The binder covers a broad, largely hydrophobic surface of a Paenibacillus polyketide cyclase, formed by strands, helices and the loops between them. It is a 67-residue minibinder with three helices, the first and third of which supply most of the contacts. Nothing here is measured: structures and effects alike are computed predictions.

Target sequence (possibly one domain of the protein): MRQYTFVTEWTFETEIEQVWELLCNAGFSEGWEGLSMRQSAKGMNKDGSGDEYEAVVKTKLPYTLSFTSTVTRKLKPHVLEITVSGELEGRGVCNLSQNGNFTHIRYLWEVDTTKRWMRWLAPVLKPAFVWNHDKVMHDGARTVSRLLGARMVPNL

Starting binder: SRREELIRAAIDLQRDALRALEREADSLTPEERERFRRDGSLPPGSFNYVQAFFIAVHISQQILAAL

Computed backbone of the complex, before any changes:
Amino acid sequence: MRQYTFVTEWTFETEIEQVWELLCNAGFSEGWEGLSMRQSAKGMNKDGSGDEYEAVVKTKLPYTLSFTSTVTRKLKPHVLEITVSGELEGRGVCNLSQNGNFTHIRYLWEVDTTKRWMRWLAPVLKPAFVWNHDKVMHDGARTVSRLLGARMVPNL
Amino acid sequence: SRREELIRAAIDLQRDALRALEREADSLTPEERERFRRDGSLPPGSFNYVQAFFIAVHISQQILAAL
């Protein structure tokens, strides 16, 4: 089994609790055209661990993916862990830590690859995707900075 | 080619997720934004766009890996 790991790190000048509420706000909506999610089960814990969401990803191709996202660990205000199962398989771990007036977010995403051909394609696909990914993550961080009203700082 | 189309679709998913996050952030009234900054509450029916953004970004990576 081969795993691919993606790490995103953001740092904002704000309190860890504000960042936690932004990431873990359990508000429910229909999502958007590219990704819809709905809660399909409530877990046994009141803190939200064990909650399940059914998700559908629609691309511009005639290609739709469906999967279940499950909150597997939720330790306010430091850890949120999810797993994805179904047509997609993966694990996401968000860690928050506060140092002084700054809150650091480390989001780690692990993808299990069971398809052998993916090993042959990874070197070719990575550079183009990495460029777009970096731009999207930077612009996403700026949007979160606006939501928080918090200065975004370079990671150390 | 088909490979180029799938790469574009994965990129488009990330960009669409970013636009959705930006749209939600911009749709908050000044009162709603200040309330969120004060106590973390969002309007009823709000979607957790930050978490959905991360999921969509990682799904796009997995779509590329599945091809």

Each mutant is built on the current lead, initially the starting binder, and compared with it. Mutations always refer to the binder and are carried forward only when the mutant becomes the lead.

D12E+F54M is predicted to be neutral. In helix 1, Glu12 still touches target Lys60 but lacks the salt bridge made by Asp12. In helix 3, Met54 keeps the phenylalanine's contacts with target Trp10, Tyr107 and Met137, while losing Thr8. A flexible hydrophobic chain can apparently stand in for the ring, but the pair is not retained.

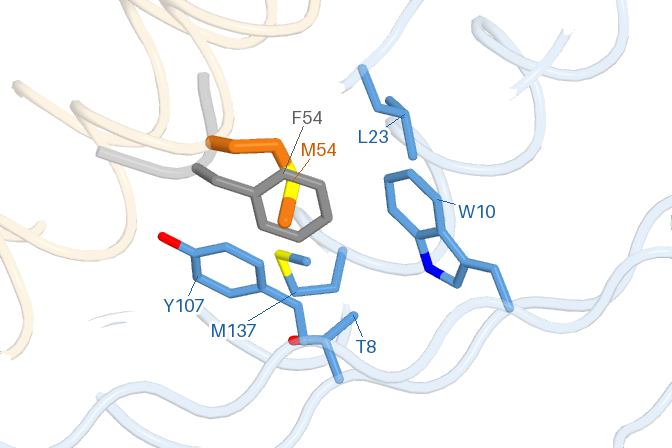
F54M beside target Thr8, Trp10, Tyr107 and Met137, with the old side chain in gray, the new one in orange and target residues in blue. These views use one predicted model apiece and draw its polar contacts as dashes; the description keeps to bonds found in a majority of the models.

L21K+E22L+L64M underperforms by a wide margin in silico. In the current lead, binder Leu21 and Glu22 of helix 1 rest on target Thr143, and Leu64 of helix 3 meets target Phe129. The mutant cannot be placed reliably, so its contacts are unknown. Putting a charge where leucine lay against the target may be costly, although the mutations cannot be separated.

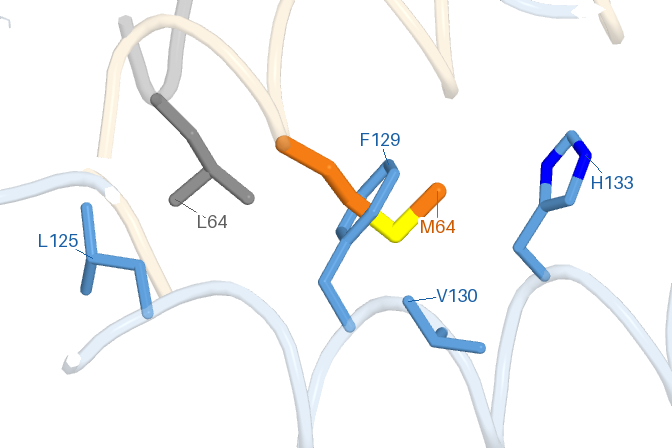
L64M near target Leu125, Phe129 and His133, with the mutant laid onto the earlier design's pose.

I11V+L18E+Q61A is predicted to impair binding. In the current lead, Ile11 contacts target Asn132, Leu18 lies on target Val136 and Asp139, and Gln61 touches target Phe6 while hydrogen-bonding to His133. Again no dependable model of the complex emerges. Alanine cannot make that bond, and glutamate would bring a negative charge toward Asp139; either could contribute.

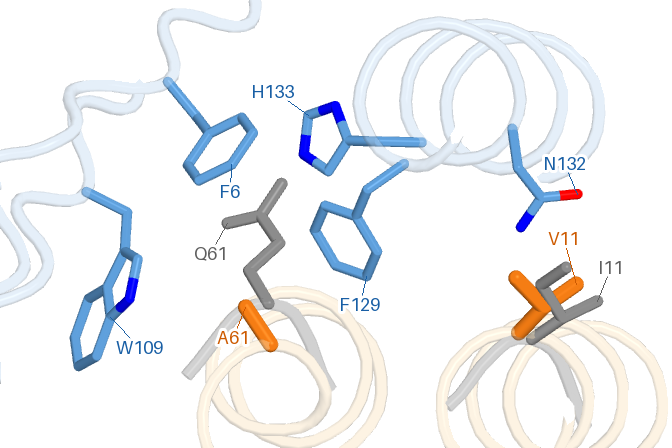
Q61A and I11V with target Phe6, Trp109, Asn132 and His133.

The single mutant L21F performs on a par with the current lead in silico. Phe21 keeps the leucine's contact with target Thr143 and also reaches Val144, while binder Val50 loses its contact with that valine. The site seems to accommodate a larger hydrophobic group without rewarding it, and leucine stays.

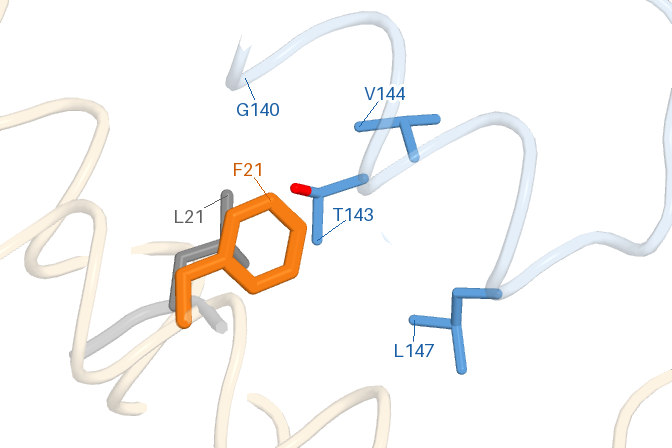
L21F with target Gly140, Thr143, Val144 and Leu147.

D16A+L21V is predicted to be deleterious. In the current lead, Asp16 only grazes target Trp32, whereas Leu21 sits against target Thr143. The mutant's placement is too uncertain to read contacts from. Since phenylalanine is tolerated at position 21, valine may be too short or too poor a helix former, though the loss of Asp16 could also matter.

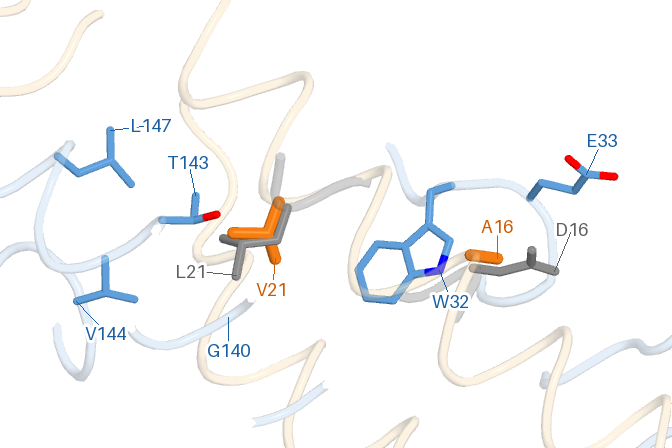
L21V and D16A with target Trp32, Thr143, Val144 and Leu147.

A25V is predicted to improve binding and becomes the current lead. Ala25 in helix 1 touches target Leu147, and valine spans both Leu147 and Thr143. Its added methyl groups probably fill spare room against this target helix, extending the nonpolar contact begun by binder Leu21 one turn away.

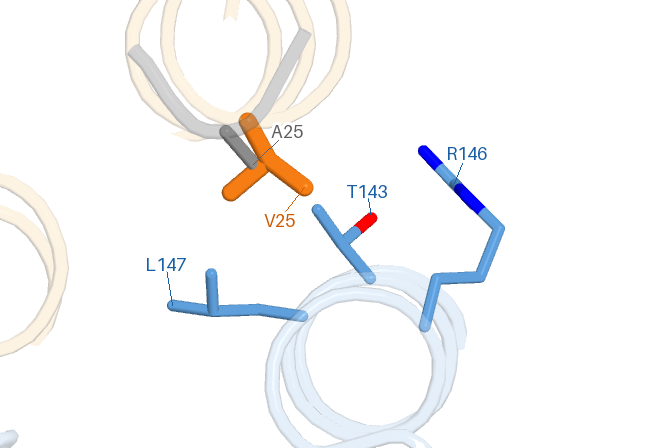
A25V with target Thr143, Arg146 and Leu147.

E5D+F47Q+A66M outperforms the current lead in silico, and all three mutations are carried forward. Position 5 remains at the fringe of target Leu61. In the binder loop before helix 3, Phe47 lies against target Phe28, Glu30, Gly31 and Trp32, whereas Gln47 only brushes target Leu22, Asn25 and Gly27. At the end of helix 3, Met66 meets target Met118 in place of the alanine's contact with Trp117. The gain comes despite the lost aromatic packing, and this mutant alone cannot locate its source.

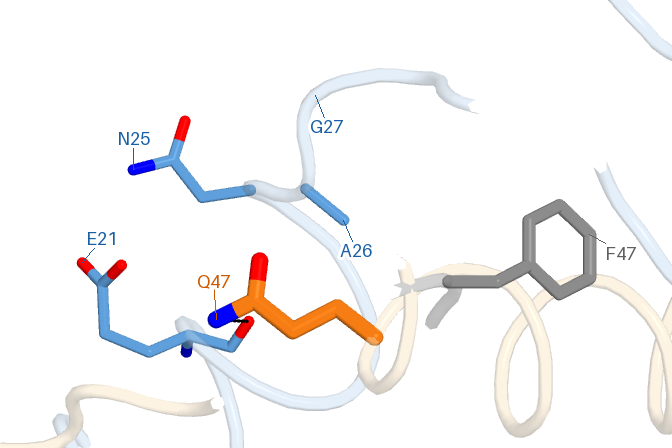
F47Q near target Glu21, Asn25, Ala26 and Gly27, with the old binder laid onto the new pose.

The reversion M66A is predicted to weaken binding. Alanine gives up the contact with target Met118 and comes only faintly within reach of Lys115. This isolates position 66: methionine helps in this background, plausibly because its long, flexible chain reaches a nonpolar partner that alanine cannot. Met66 is kept.

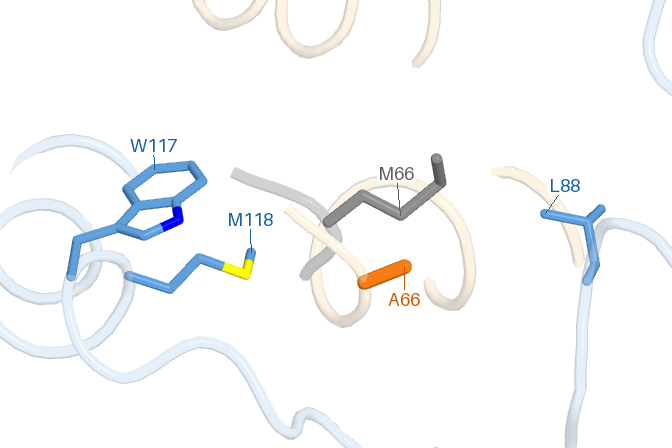
M66A with target Leu88, Trp117 and Met118.

E22K+Q61E is predicted to be strongly deleterious. Lys22 still touches target Thr143 and removes the like-charge pairing of binder Glu22 with target Asp139. Glu61 retains both the contact with target Phe6 and the hydrogen bond to His133. These contacts do not explain the decline. Burying a carboxylate in aromatic surroundings is one possible cost, but neither mutation is tested alone.

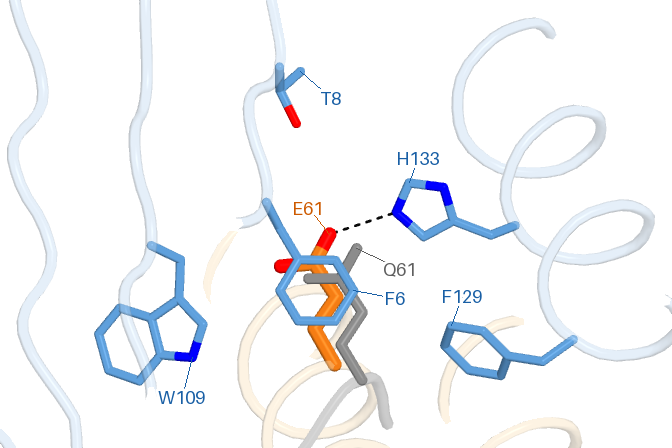
Q61E with target Phe6, Trp109, Phe129 and His133.

With Q14T, the mutant underperforms in silico. Gln14 in helix 1 lies against target Phe129, His133 and Val136 and hydrogen-bonds to Asn132 and His133. Threonine preserves the Asn132 bond and the Val136 contact but no longer reaches Phe129 or His133. The site appears to need length as well as polarity.

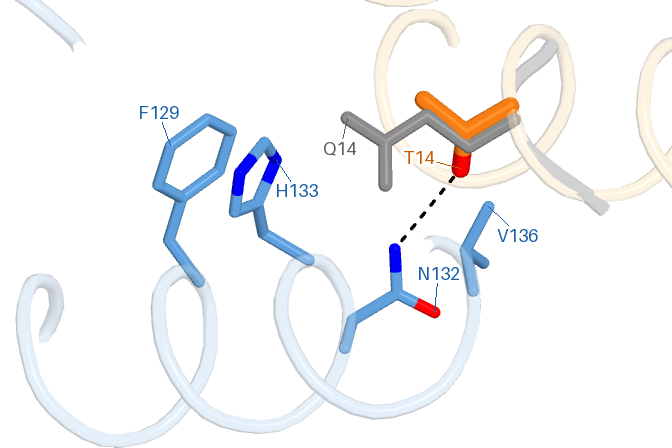
Q14T with target Phe129, Asn132, His133 and Val136.

L42M has no appreciable predicted effect and is set aside. Leu42, in the binder loop after helix 2, only skims target Leu22 and Leu147, and methionine makes no consistent contact. There is probably little interaction to lose here.

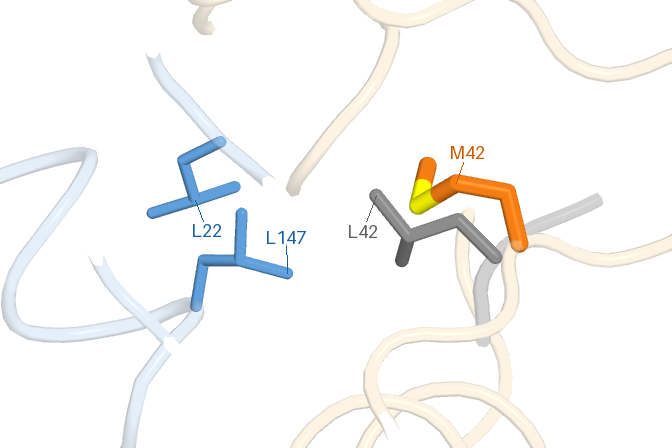
L42M with target Leu22 and Leu147.

D5N is likewise predicted to be neutral, so Asp5 remains. Both side chains make only glancing contact with target Leu61, suggesting that the charge near the start of helix 1 matters little.

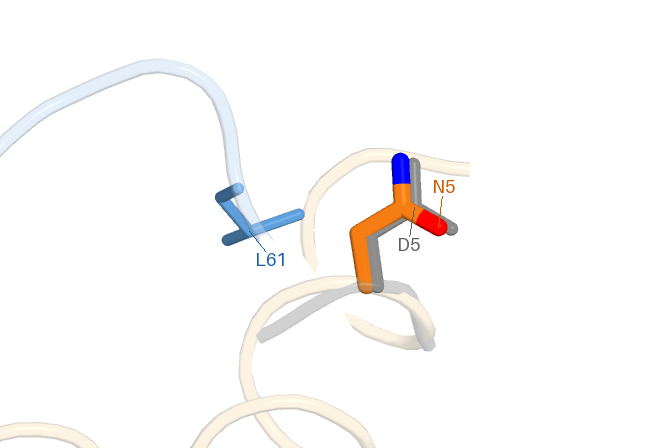
D5N with target Leu61.

For Q62I, the prediction is impaired binding. Gln62 in helix 3 contacts target Leu88, Glu89 and Val111 and hydrogen-bonds to the Glu89 backbone. Isoleucine keeps the nonpolar partners but loses Glu89 altogether. Hydrophobic contact apparently cannot replace an amide positioned to meet that backbone.

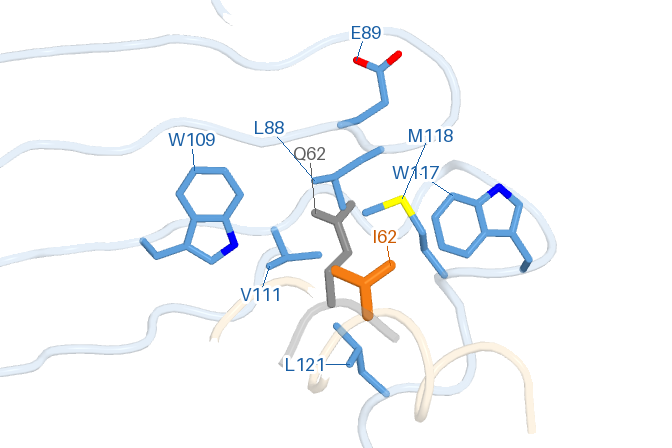
Q62I with target Leu88, Glu89, Trp109 and Val111.

F36Y+I59T is predicted to be beneficial and takes over as the current lead. In helix 2, Tyr36 keeps the phenylalanine's contact with target Leu147 but not those with Leu22 and Leu148. In helix 3, Thr59 stays against target Val57 and Leu88 while losing Phe67. Both positions thus shed contacts, which does not account for the gain. Elsewhere, binder Gln47 and His58 acquire hydrogen bonds to target Ser29 and Trp109, respectively, and binder Gln51 meets target Phe28. A small change in seating may be responsible, with neither mutation singled out.

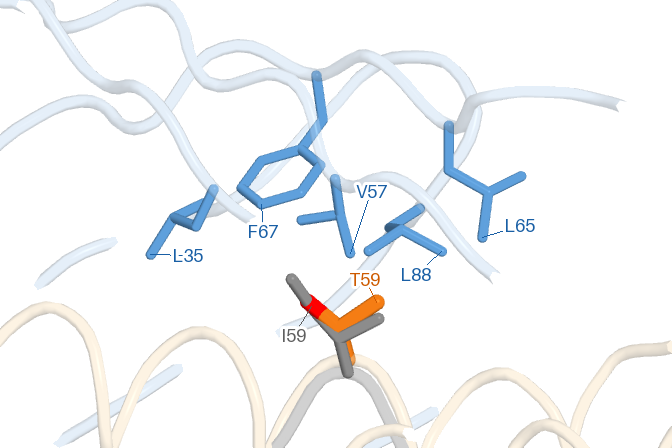
I59T with target Val57, Leu65, Phe67 and Leu88.

Y49D+V57M+M66F, all in helix 3, is predicted to impair binding severely. Tyr49 lies against target Gly31 and Trp32, whereas aspartate has no stable partner. Met57 adds target His133 and Val136 to the valine's contact with Met137, but binder Gln14 loses its hydrogen bond to His133. Position 66, by now only loosely touching the target, remains marginal as phenylalanine. Loss of the aromatic contact with Trp32 and crowding near His133 are both plausible causes.

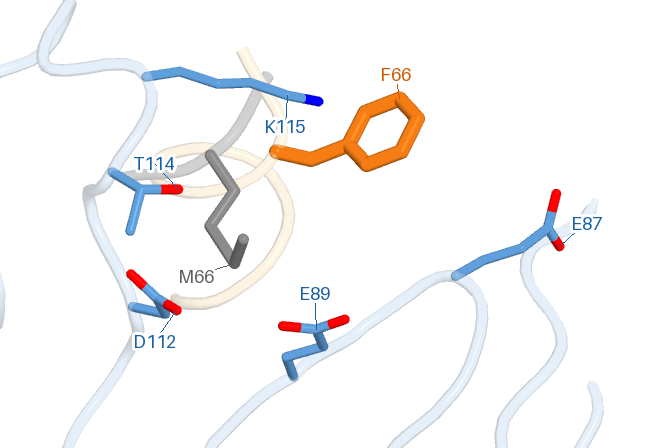
M66F with target Glu87, Glu89 and Lys115.

L18H+N48M+Q62Y falls far short of the current lead in silico. His18 gives up the leucine's contact with target Val136 and hydrogen-bonds to Thr143 and the Asp139 backbone. In the binder loop, Met48 exchanges the asparagine's bond to the backbone of target Leu22 for contacts with Phe28, Ser29 and Glu30. Tyr62 bonds to the backbone of target Glu87 instead of Glu89. Binder Ile11 and Gln14 also lose contact with target Phe129. The new interactions seem not to compensate for those displaced, although no one mutation can be blamed.

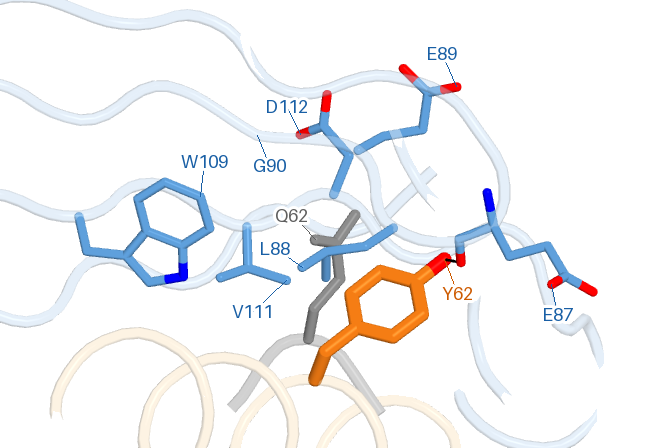
Q62Y with target Glu87, Leu88, Glu89 and Val111.

The best design overall carries E5D+A25V+F36Y+F47Q+I59T+A66M. It greatly outperforms the starting binder in silico, and its interface is predicted with confidence.

Final binder: SRREDLIRAAIDLQRDALRALEREVDSLTPEERERYRRDGSLPPGSQNYVQAFFIAVHTSQQILAML

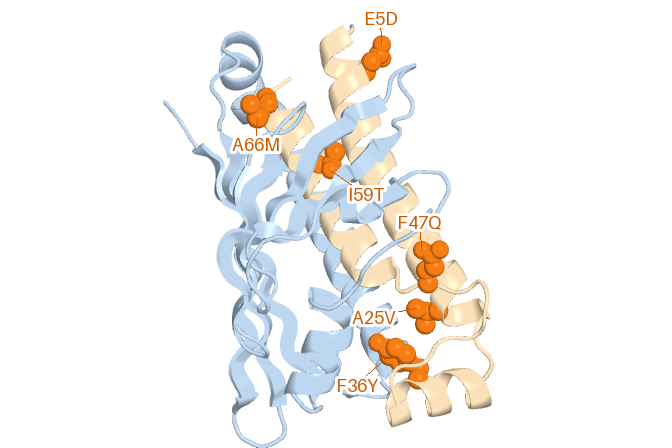
The whole final complex, with the target in pale blue, the binder in pale orange and side chains that differ from the start as orange spheres.

For this target, the predictions favor a hydrophobic helical interface with precisely placed polar groups. Binder Phe53, Phe54, Ile55, Val57 and His58 form the center, against target residues including Trp10, Phe67, Tyr107, Trp109 and Met137, while binder Ala17, Ala20, Tyr49, Ala52 and Ala56 surround target Trp32. Most of these roles are inferred from the models alone. Single mutants give firmer support to glutamine at binder position 14, reaching target His133, and at 62, reaching the target Glu89 backbone. They also favor valine over alanine at 25, methionine over alanine at 66, and leucine or phenylalanine equally at 21. Tyr36, Gln47 and Thr59 are supported only in combination, and binder positions 5 and 42 tolerate conservative changes.

The predictions argue against shortening Gln14 or making position 62 purely hydrophobic. More tentatively, because the evidence comes from combined mutations, they disfavor charged side chains at binder positions 18, 21, 49 and 61 and the replacement of Asn48. Extra contacts alone do not reliably improve predicted binding, particularly when they come at the expense of an existing hydrogen bond.